# A three-helix minibinder against the repressor Rex

The starting design was a 69-residue minibinder that laid three helices against Rex, the redox-sensing transcriptional repressor of Caldicellulosiruptor saccharolyticus.

Target sequence: MFKKKNVSLAVVRRLPRYLRYVEDLLNHDIMRISSSELSQRMGYTASQVRQDFNNFGGFGQQGYGYSTQVLYENLVKILGLDKNFKMIIVGVGNLGQALANYANFYKKGFRLVGLFDVDPQKVGKSIRNIKIQHIDELKDFIKKNDVDIGVLCVPSEVAQEVANLMVEGGIKGIWNFTAKEIEVKDDVVVENVHLIDSLMVLSYKLNEKLLEKQEASQK

Starting design: GEDDEDVFAEAEEFKELVKKFYRANGEEDDEEAEQLGFNYAAAYDQGDEEAIKLFKAAAKLLKQYLKDQ

Co-folded model of the target and the binder:
């Protein structure tokens, strides 16, 4: 078991990106990567890469690089992807449908086990062989099946009520897509999605590229 | 209804535009593009009219940028 005392969220948020790159290397049968190549590909300094990895025990660095397989295995363990966390989605609107159809969850080791909604026109229908159940069954389903993660995709006005039902059922984490800042007991992890934050970053990048094109045209 | 299916398709298109934009500029962040696609769909489900307007404006600019490449 690794130790992660005093690890900043910035480091943790970079780990999925490392994992994606390492997966790509394995898919192309590249079995080793130098520290220099890894840092350059990620757009980080070699020092930052080493510091990130040292927060979690160094990831098996050997001399001038890393085994791709060892790095992959450590990143999977750190991110908890070897736990096969059971996941449900509550609210099967446009987002819930998109998430339920997203095959990458099971490739990453997550198990989508339940879908929930209040709409009688949706209850009883299935997405990827998972039946949509009525929200009245939510709490008992979570308890009976030891569900780990609940994805909160309901209208904001009922978000707190649904989150409370999840917690009463024993949910361990909530991935919150609603605009409501939910309040739950401290031992339940909440990851809030801020819909505009990533769009603002994209907007900045796009504006910079459009300005570059305008300046090139004027030469 | 039919509007729901259109939103799902629009979110997928937006995701692909972002992927193309990142790849055109030397970035390989498909997971950020996936997240942006999910957030597009979420904006509609939440009735967030300002977010919808911003996402549509971004999609238009991305199309223009990629057309000129």
């Amino acid at each position: 078991m690794f130790k992660k005392k005093n690890v900043s969220l910035a480091v943790v948020r970079r780990l999925p990106r490392y994992l994606r790159y390492v997966e790509d290397l394995l898919n192309h049968d590249i079995m080793r990567i130098s520290s220099s190549e890894l840092s350059q590909r990620m757009g980080y300094t070699a020092s930052q890469v080493r510091q990130d990895f040292n927060n979690f025990g160094g990831f098996g660095q050997q001399g001038y690089g890393y085994s791709t397989q060892v790095l992959y295995e450590n990143l999977v363990k750190i991110l908890g992807l070897d736990k096969n966390f059971k996941m449900i989605i509550v609210g099967v609107g446009n987002l819930g449908q998109a998430l339920a159809n997203y095959a990458n969850f099971y490739k990453k080791g997550f198990r989508l086990v339940g879908l929930f909604d209040v709409d009688p026109q949706k209850v009883g229908k299935s997405i990827r062989n998972i039946k949509i159940q009525h929200i009245d069954e939510l709490k008992d389903f979570i308890k009976k099946n030891d569900v780990d993660i609940g994805v909160l995709c309901v209208p904001s006005e009922v978000a707190q009520e649904v989150a409370n039902l999840m917690v009463e059922g024993g949910i361990k984490g909530i991935w919150n897509f609603t605009a409501k800042e939910i309040e739950v007991k401290d031992d339940v992890v909440v990851e809030n999605v801020h819909l505009i934050d990533s769009l603002m970053v994209l907007s900045y990048k796009l504006n910079e590229k459009l300005l570059e094109k305008q300046e090139a045209s004027q030469k | 209804g039919e509007d729901d299916e259109d939103v799902f398709a629009e979110a997928e298109e937006f995701k692909e535009l972002v992927k193309k934009f990142y790849r055109a500029n030397g970035e390989e962040d498909d997971e950020e593009a996936e997240q942006l696609g999910f957030n597009y769909a979420a904006a509609y489900d939440q009735g967030d009219e300002e977010a919808i307007k911003l996402f549509k404006a971004a999609a238009k600019l991305l199309k223009q940028y990629l057309k000129d490449q």

Target residues are marked "Rex" below, and all others belong to the binder. Helix 2 set Phe38 among Rex Leu95, Ala98, Leu99 and Tyr102, while Asp45 hydrogen-bonded to the nearby Rex backbone. Helices 1 and 3 covered a leucine-rich Rex helix spanning Ile196 to Lys213, and acidic loop residues paired with Rex Arg20 and Lys205.

All structures and effects were computed, not measured, with each effect reflecting how a model rated the predicted interface. Each mutant was made from, and compared with, the best design so far.

## A41L + A51Y

Ala41 rested against Rex Asn94 and Leu95, and Ala51 against Rex Ile196. Enlarging both improved predicted binding, and the swaps were kept. Leu41 held the same partners, while Tyr51 also reached Rex Leu195. Fuller packing probably helped, though this mutant could not show at which site.

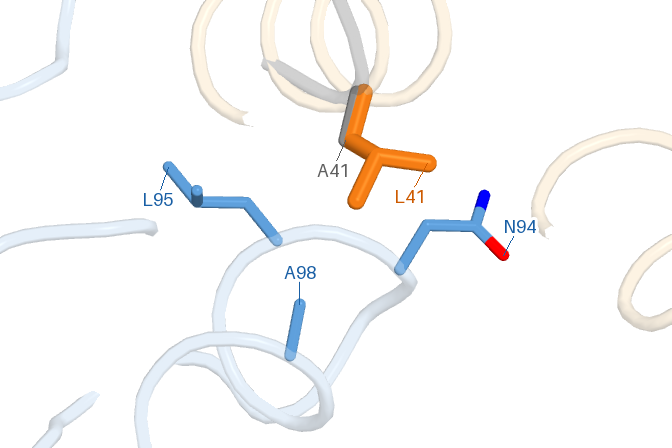
A41L beside Rex Asn94, Leu95 and Ala98, with the old side chain gray, the new one orange and target residues blue. These views use one predicted model apiece and draw its polar contacts as dashes; the text follows the consensus of the predictions, so the two can differ.

## D4G + F8R + K15A + I52V

Phe8 lay on Rex Asn94 and Gln97, Asp4 grazed that asparagine, and Lys15 and Ile52 had no lasting partners. Predicted binding improved, and all four swaps were carried forward. Arg8 hydrogen-bonded to both Rex amides, while the other swaps added no contacts. A hydrogen-bond donor plausibly suited this polar patch better than a phenyl ring.

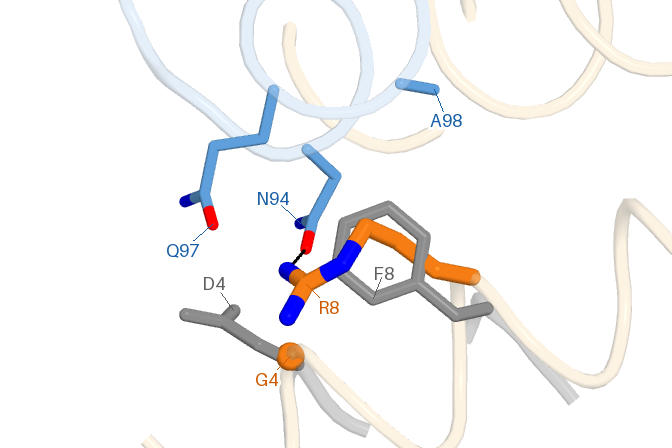
F8R and D4G with Rex Asn94, Gln97 and Ala98.

## D29E + E34N + D45T + D68E

Asp29 and Asp68 formed salt bridges with Rex Arg20 and Lys213, respectively. Glu34 bonded to Rex Tyr102, and Asp45 to the backbone of Rex Asn94 and Leu95. The mutant reduced predicted binding and was dropped. Only Thr45 gave up its predecessor's bonds, suggesting that threonine could not replace a carboxylate at the start of that Rex helix.

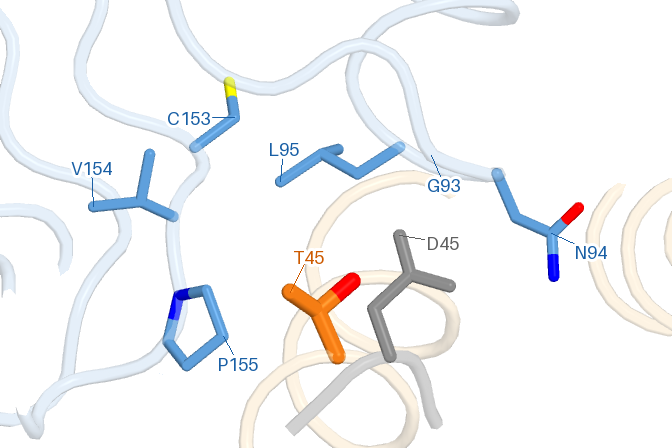
D45T near Rex Gly93 to Leu95 and Cys153 to Pro155.

## L41W + F55L

Leu41 sat against Rex Asn94 and Leu95, and Phe55 against Rex Leu199. Predicted binding was greatly reduced, so neither swap was kept. The binder could not be placed reliably, leaving no contacts to explain the loss. Tryptophan may have been too bulky for its site.

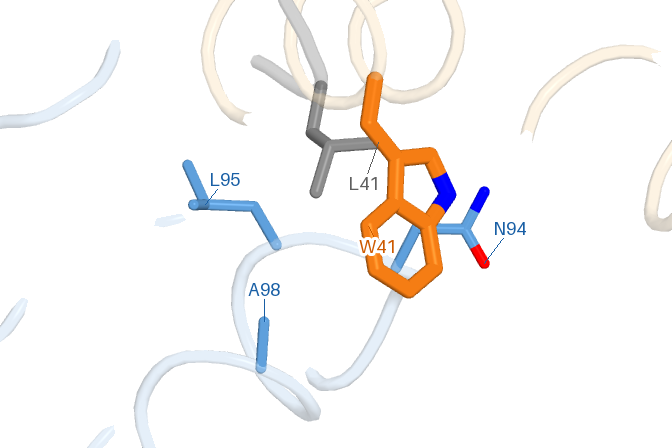
L41W with Rex Asn94, Leu95 and Ala98.

## Y22F + Q35M + A58V + D68S

Tyr22, Gln35 and Ala58 only brushed Rex, while Asp68 paired with Rex Lys213. A slight improvement in predicted binding made this the best design so far. Met35 settled on Rex Trp175 and Phe177, and Val58 on Rex Leu199 and Leu202. Phe22 remained peripheral, and Ser68 hydrogen-bonded to the lysine. The added nonpolar packing was the likeliest benefit.

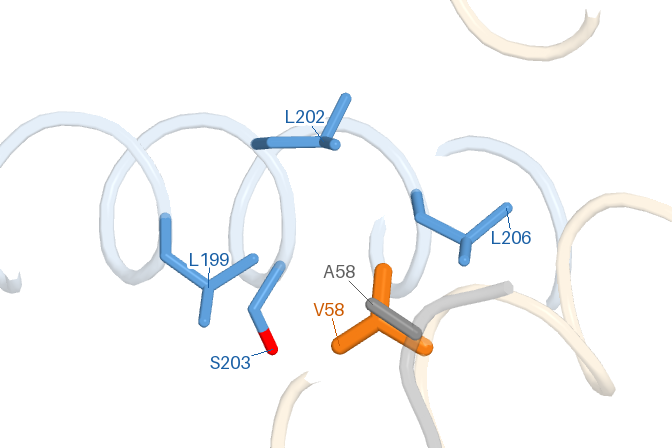
A58V facing Rex Leu199, Leu202, Ser203 and Leu206.

## G4S + E31D + E32A + Q64K

Glu31 had a salt bridge to Rex Arg20, whereas Gly4, Glu32 and Gln64 made little or no contact. Predicted binding was essentially unchanged, and the swaps were set aside. Asp31 bonded to Rex Tyr102 and Asn104 instead, and the Ser4 backbone to Rex Asn94. These polar contacts seemed to trade evenly with those lost.

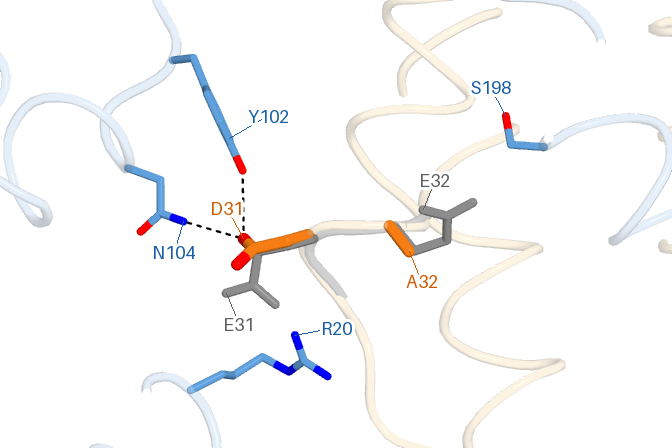
E31D and E32A with Rex Arg20, Tyr102, Asn104 and Ser198.

## F14I + V18S + M35I + Y65Q

Phe14 and Val18 touched Rex Leu202, and Met35 covered Rex Trp175 and Phe177. Tyr65 lay along Rex Leu206, Lys209, Leu210 and Lys213. The swaps sharply reduced predicted binding and were discarded. Positions 14, 18 and 35 largely disengaged, and Gln65 offered only a hydrogen bond to Rex Lys213. Losing hydrophobic cover in several places probably accounted for the drop.

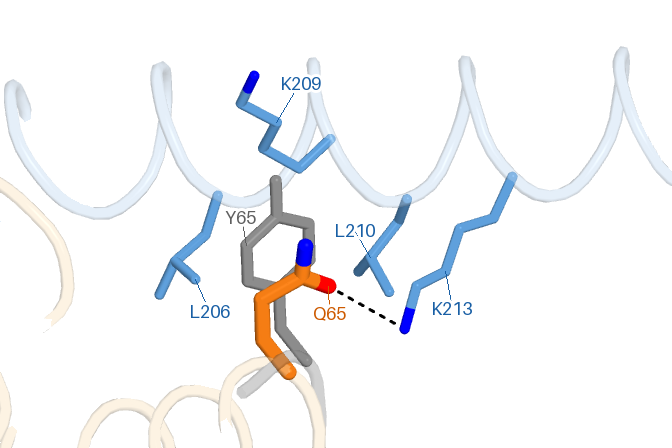
Y65Q alongside Rex Leu206, Lys209, Leu210 and Lys213.

## D3S + Y51A

Asp3 had no regular partner, while Tyr51 contacted Rex Leu195, Ile196 and Leu199 and bonded to the Rex backbone. Predicted binding stayed about the same, and the mutant was not adopted. Ala51 touched only Rex Ile196, which Leu54 now also reached. The tyrosine appeared dispensable, hinting that Leu41 had supplied the earlier gain.

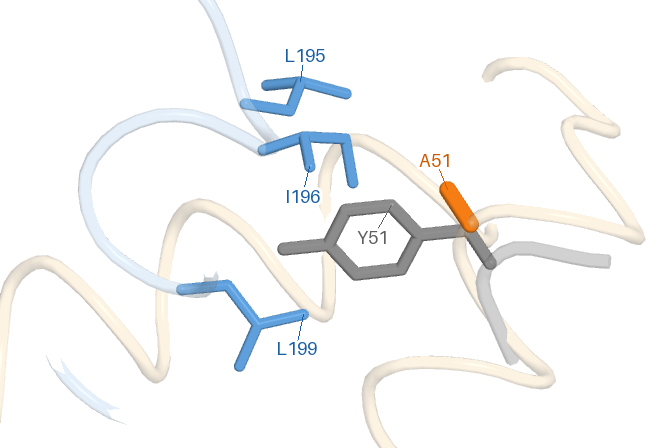
Y51A beside Rex Leu195, Ile196 and Leu199.

## R8T + D29E

Arg8 engaged Rex Asn94 and Gln97, and Asp29 paired with Rex Arg20. Predicted binding was slightly reduced, so both original residues stayed. Glu29 preserved the salt bridge and added another to Rex Arg17, but Thr8 scarcely reached Rex Asn94. The shorter side chain at position 8 was the more likely cost.

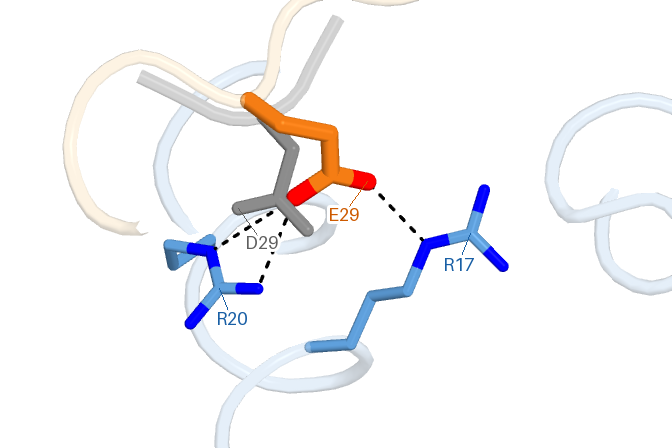
D29E with Rex Arg17 and Arg20.

## V18A + N39A

Val18 leaned on Rex Leu202, while Asn39 touched Rex Leu195 and hydrogen-bonded to Rex Ser198. Trimming both reduced predicted binding, and the pair was dropped. Ala18 lost its contact, and Ala39 retained the leucine without the hydrogen bond. Either loss could have mattered.

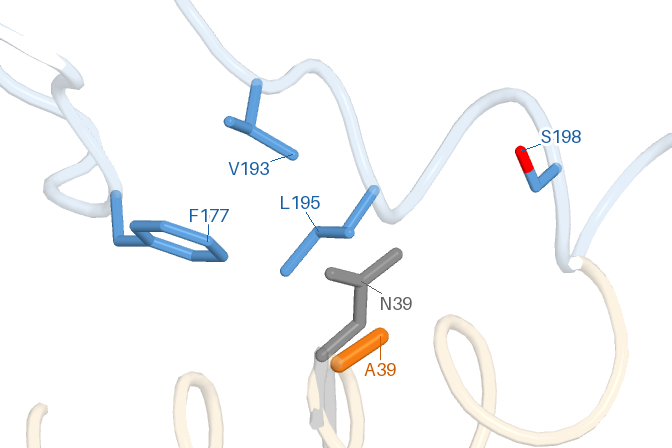
N39A among Rex Phe177, Val193, Leu195 and Ser198.

## D29Y + Y51Q

Asp29 paired with Rex Arg20, and Tyr51 spanned Rex Leu195, Ile196 and Leu199. With predicted binding reduced, this mutant went no further. Tyr29 lost the salt bridge, and Gln51 reached only Rex Ile196. Since alanine had been tolerated at position 51, the missing charge was a plausible cause, although a polar glutamine on that oily surface may also have hurt.

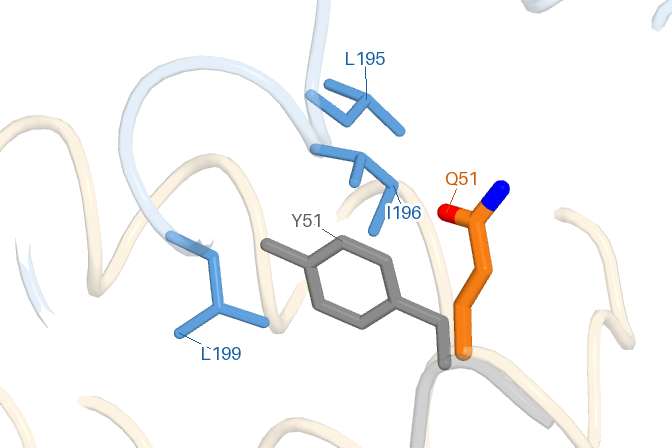
Y51Q with Rex Leu195, Ile196 and Leu199.

## E32N + L36S + L41I + Q46F

Glu32 skimmed Rex Ser198, Leu36 covered Rex Ser198 and Leu199, and Leu41 met Rex Asn94 and Leu95. Gln46 hydrogen-bonded to Rex Val154 and Ser156. A large reduction in predicted binding ruled this set out. Asn32 and Ser36 made no stable contact, Ile41 kept the same neighbors, and Phe46 exchanged hydrogen bonds for packing. Arg8 also lost its hold. The new aromatic contacts apparently could not offset these losses.

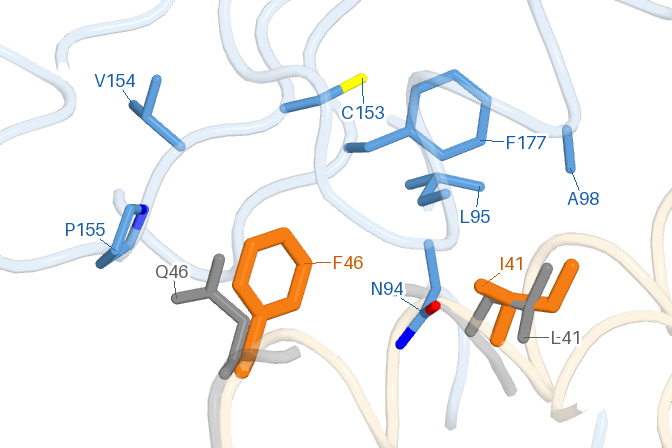
Q46F and L41I with Rex Asn94, Leu95, Cys153 to Pro155 and Phe177.

## E12A + N39Q

Glu12 had no consistent contact, and Asn39 engaged Rex Leu195 and Ser198. Predicted binding was reduced, and neither swap was retained. Gln39 touched Rex Val193 and Leu195 but missed the serine, while Ala12 stayed uninvolved. The longer amide probably fitted this site less well.

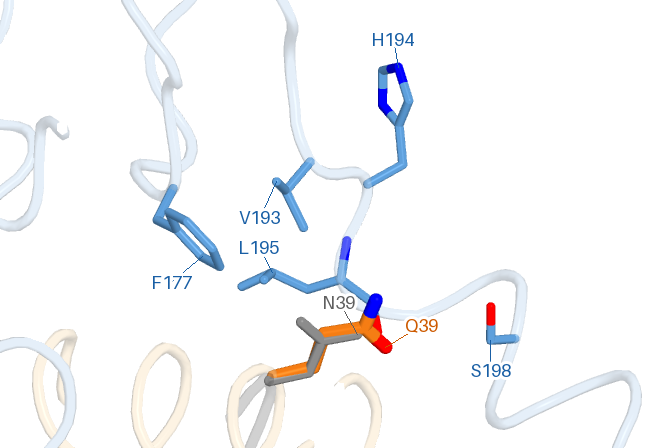
N39Q near Rex Phe177, Val193 to Leu195 and Ser198.

## V7I + F22L + N39A + Y51A

Val7 touched Rex Asn94, and Phe22 grazed Rex Leu202 and Lys205. Asn39 and Tyr51 packed and hydrogen-bonded around Rex Leu195. Predicted binding hardly moved, so the best design so far stood. Ile7 kept its partner, Leu22 stayed marginal, and both alanines gave up hydrogen bonds. Unless another swap compensated, the Asn39 bond was expendable, pointing to V18A as the cost in V18A + N39A.

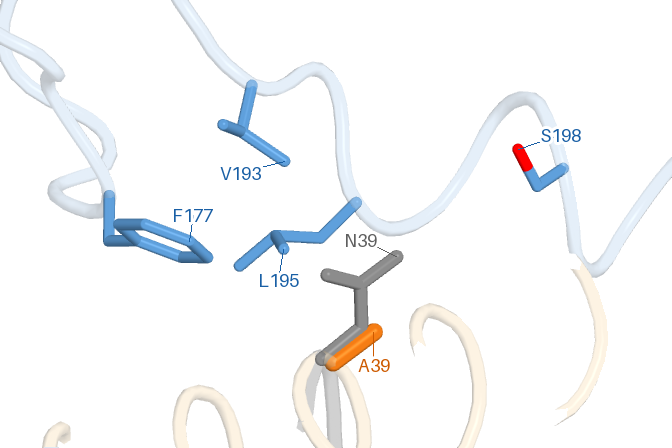
N39A with Rex Phe177, Val193, Leu195 and Ser198.

## E34Y + L36Q

Glu34 hydrogen-bonded to Rex Tyr102, and Leu36 rested on Rex Ser198 and Leu199. This pair reduced predicted binding and was left behind. Tyr34 touched the same tyrosine without bonding to it. Gln36 bonded to the serine and shifted from Rex Leu199 to Rex Leu202. Burying an amide beside leucines may have been costly, as may losing the Glu34 bond.

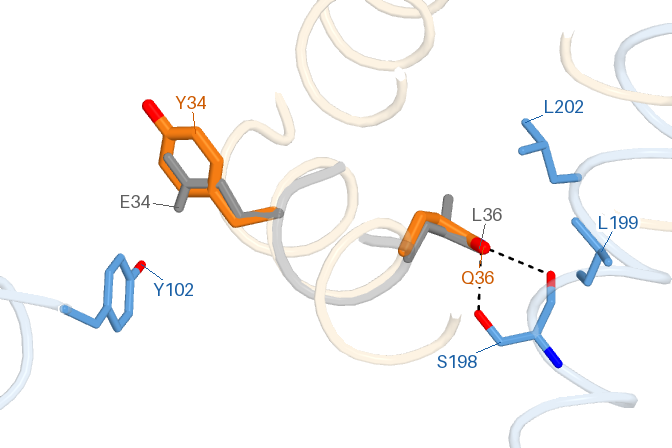
L36Q and E34Y with Rex Tyr102, Ser198, Leu199 and Leu202.

## R8Q + N25W + L41Q + D45Q

Arg8, Leu41 and Asp45 converged on Rex Asn94, while Asn25 bonded to Rex Lys209. Predicted binding was severely reduced, and the swaps were rejected. Trp25 spread over Rex Lys205, Glu208 and Lys209. However, Gln8 disengaged, Gln41 kept only Rex Leu95, and Gln45 turned to the backbone of Rex Cys153. Dismantling the cluster around Rex Asn94 was the probable cause.

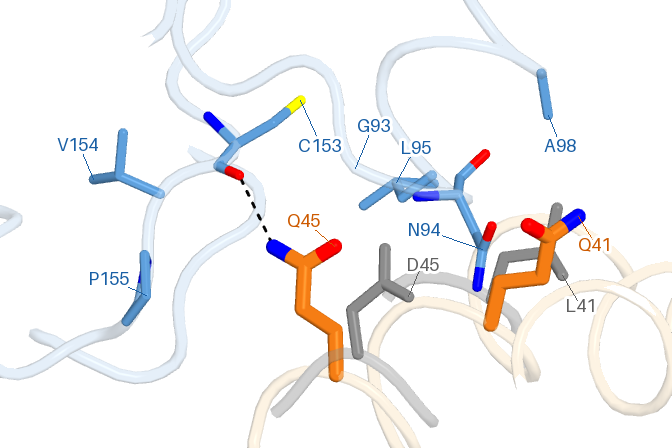
D45Q and L41Q near Rex Gly93 to Leu95, Ala98 and Cys153 to Pro155.

## R8H + N25D + Y51M + V58R

Arg8 bonded to Rex Asn94 and Asn25 to Rex Lys209, while Tyr51 and Val58 shared Rex Leu199. Predicted binding was effectively unchanged, and nothing was carried forward. His8 preserved the hydrogen bond, Asp25 formed a salt bridge, and Met51 covered Rex Leu195 and Ile196. Arg58 lay on Rex Leu199 and bonded to Rex Ser203. Each replacement seemed to do much of its predecessor's job.

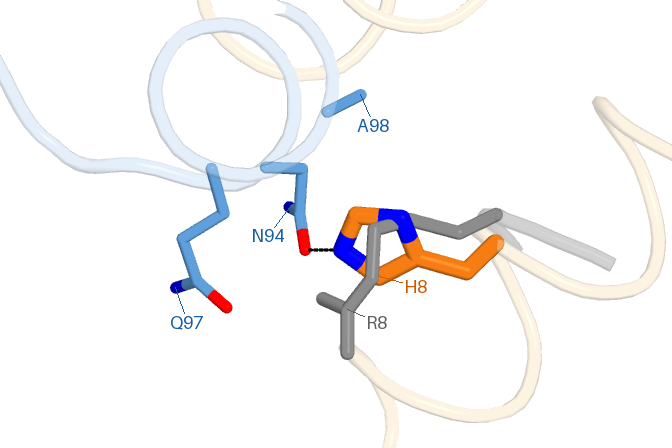
R8H beside Rex Asn94, Gln97 and Ala98.

## D29W + F38V

Asp29 paired with Rex Arg20, and Phe38 nestled among Rex Leu95, Ala98, Leu99 and Tyr102. The result was greatly reduced predicted binding, and the mutant was discarded. Trp29 traded the salt bridge for contact with Rex Lys205. Val38 reached only Rex Leu99 and Phe177, and Val7 and Arg8 lost packing too. An underfilled pocket likely compounded the loss of charge.

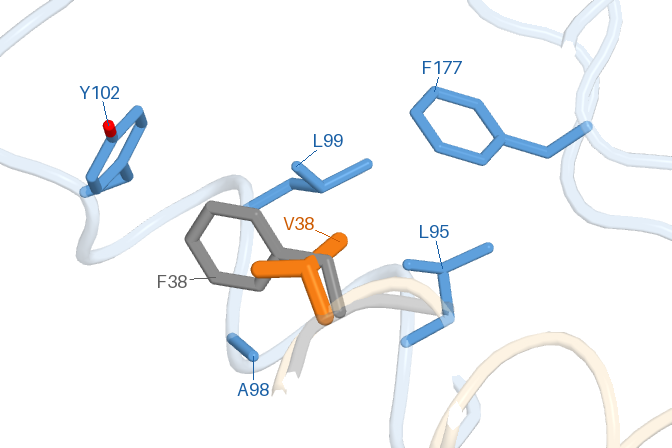
F38V among Rex Leu95, Ala98, Leu99, Tyr102 and Phe177.

## V7I + D48L

Val7 touched Rex Asn94, and Asp48 sat in a loop without a steady partner. Predicted binding improved, and both swaps were kept. Ile7 held the same contact, Leu48 just reached Rex Ala179 and Leu195, and helix 3 gained packing on Rex Ile196 and Leu199. These small shifts did not clearly explain the gain, though removing a charge near nonpolar surface may have helped.

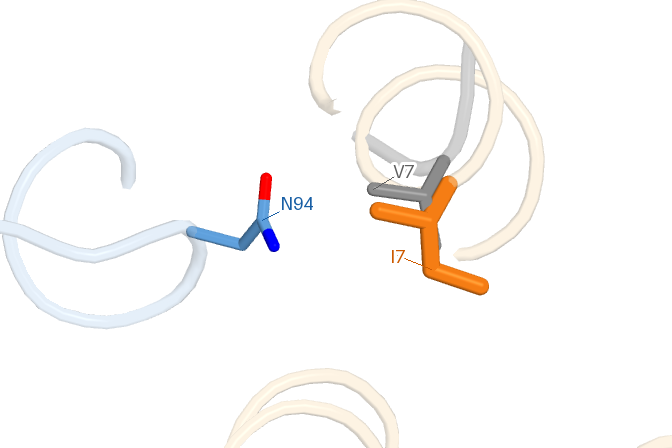
V7I next to Rex Asn94.

## The final design

The V7I + D48L mutant was the overall best, with a confidently modelled interface and greatly improved predicted binding over the start. In full, it carried D4G + V7I + F8R + K15A + Y22F + Q35M + A41L + D48L + A51Y + I52V + A58V + D68S.

Final design: GEDGEDIRAEAEEFAELVKKFFRANGEEDDEEAEMLGFNYLAAYDQGLEEYVKLFKAVAKLLKQYLKSQ

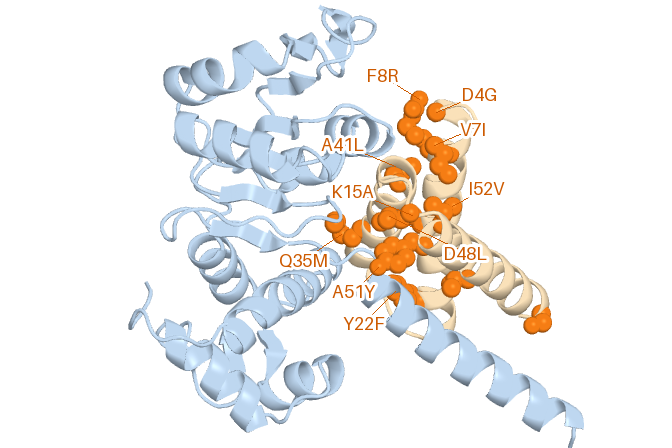
The final complex, with Rex pale blue, the binder pale orange and side chains that differ from the start as orange spheres.

## What the predictions favored

Every mutant combined swaps, so preferences at single positions remained inferences. Around Rex Asn94 and Leu95, the predictions favored a large aromatic at binder position 38, leucine at 41 and aspartate at 45 to bond with the backbone. They also favored a donor at 8 that could reach Rex Asn94, such as arginine or histidine, and glutamine at 46 for the neighboring Rex loops.

Along the leucine-rich Rex helix, they favored hydrophobic cover from Val18, Leu36 and Tyr65. Phe21, Leu61 and Leu62 also packed there but were never varied. Methionine at 35, against Rex Trp175 and Phe177, and leucine at 48 each came with a predicted gain. An acid at 29 maintained the salt bridge to Rex Arg20. Position 51 tolerated alanine or methionine, and 58 tolerated arginine.

The changes to avoid, judging by the mutants with reduced predicted binding, were replacing Asp45, shrinking Phe38 or Val18, making Leu36 or Leu41 polar, and lengthening Asn39. The same went for aromatics at 29, 41 or 46. New salt bridges and aromatic contacts elsewhere did not rescue predicted binding once the contacts of Phe38 or Asp45 were disrupted.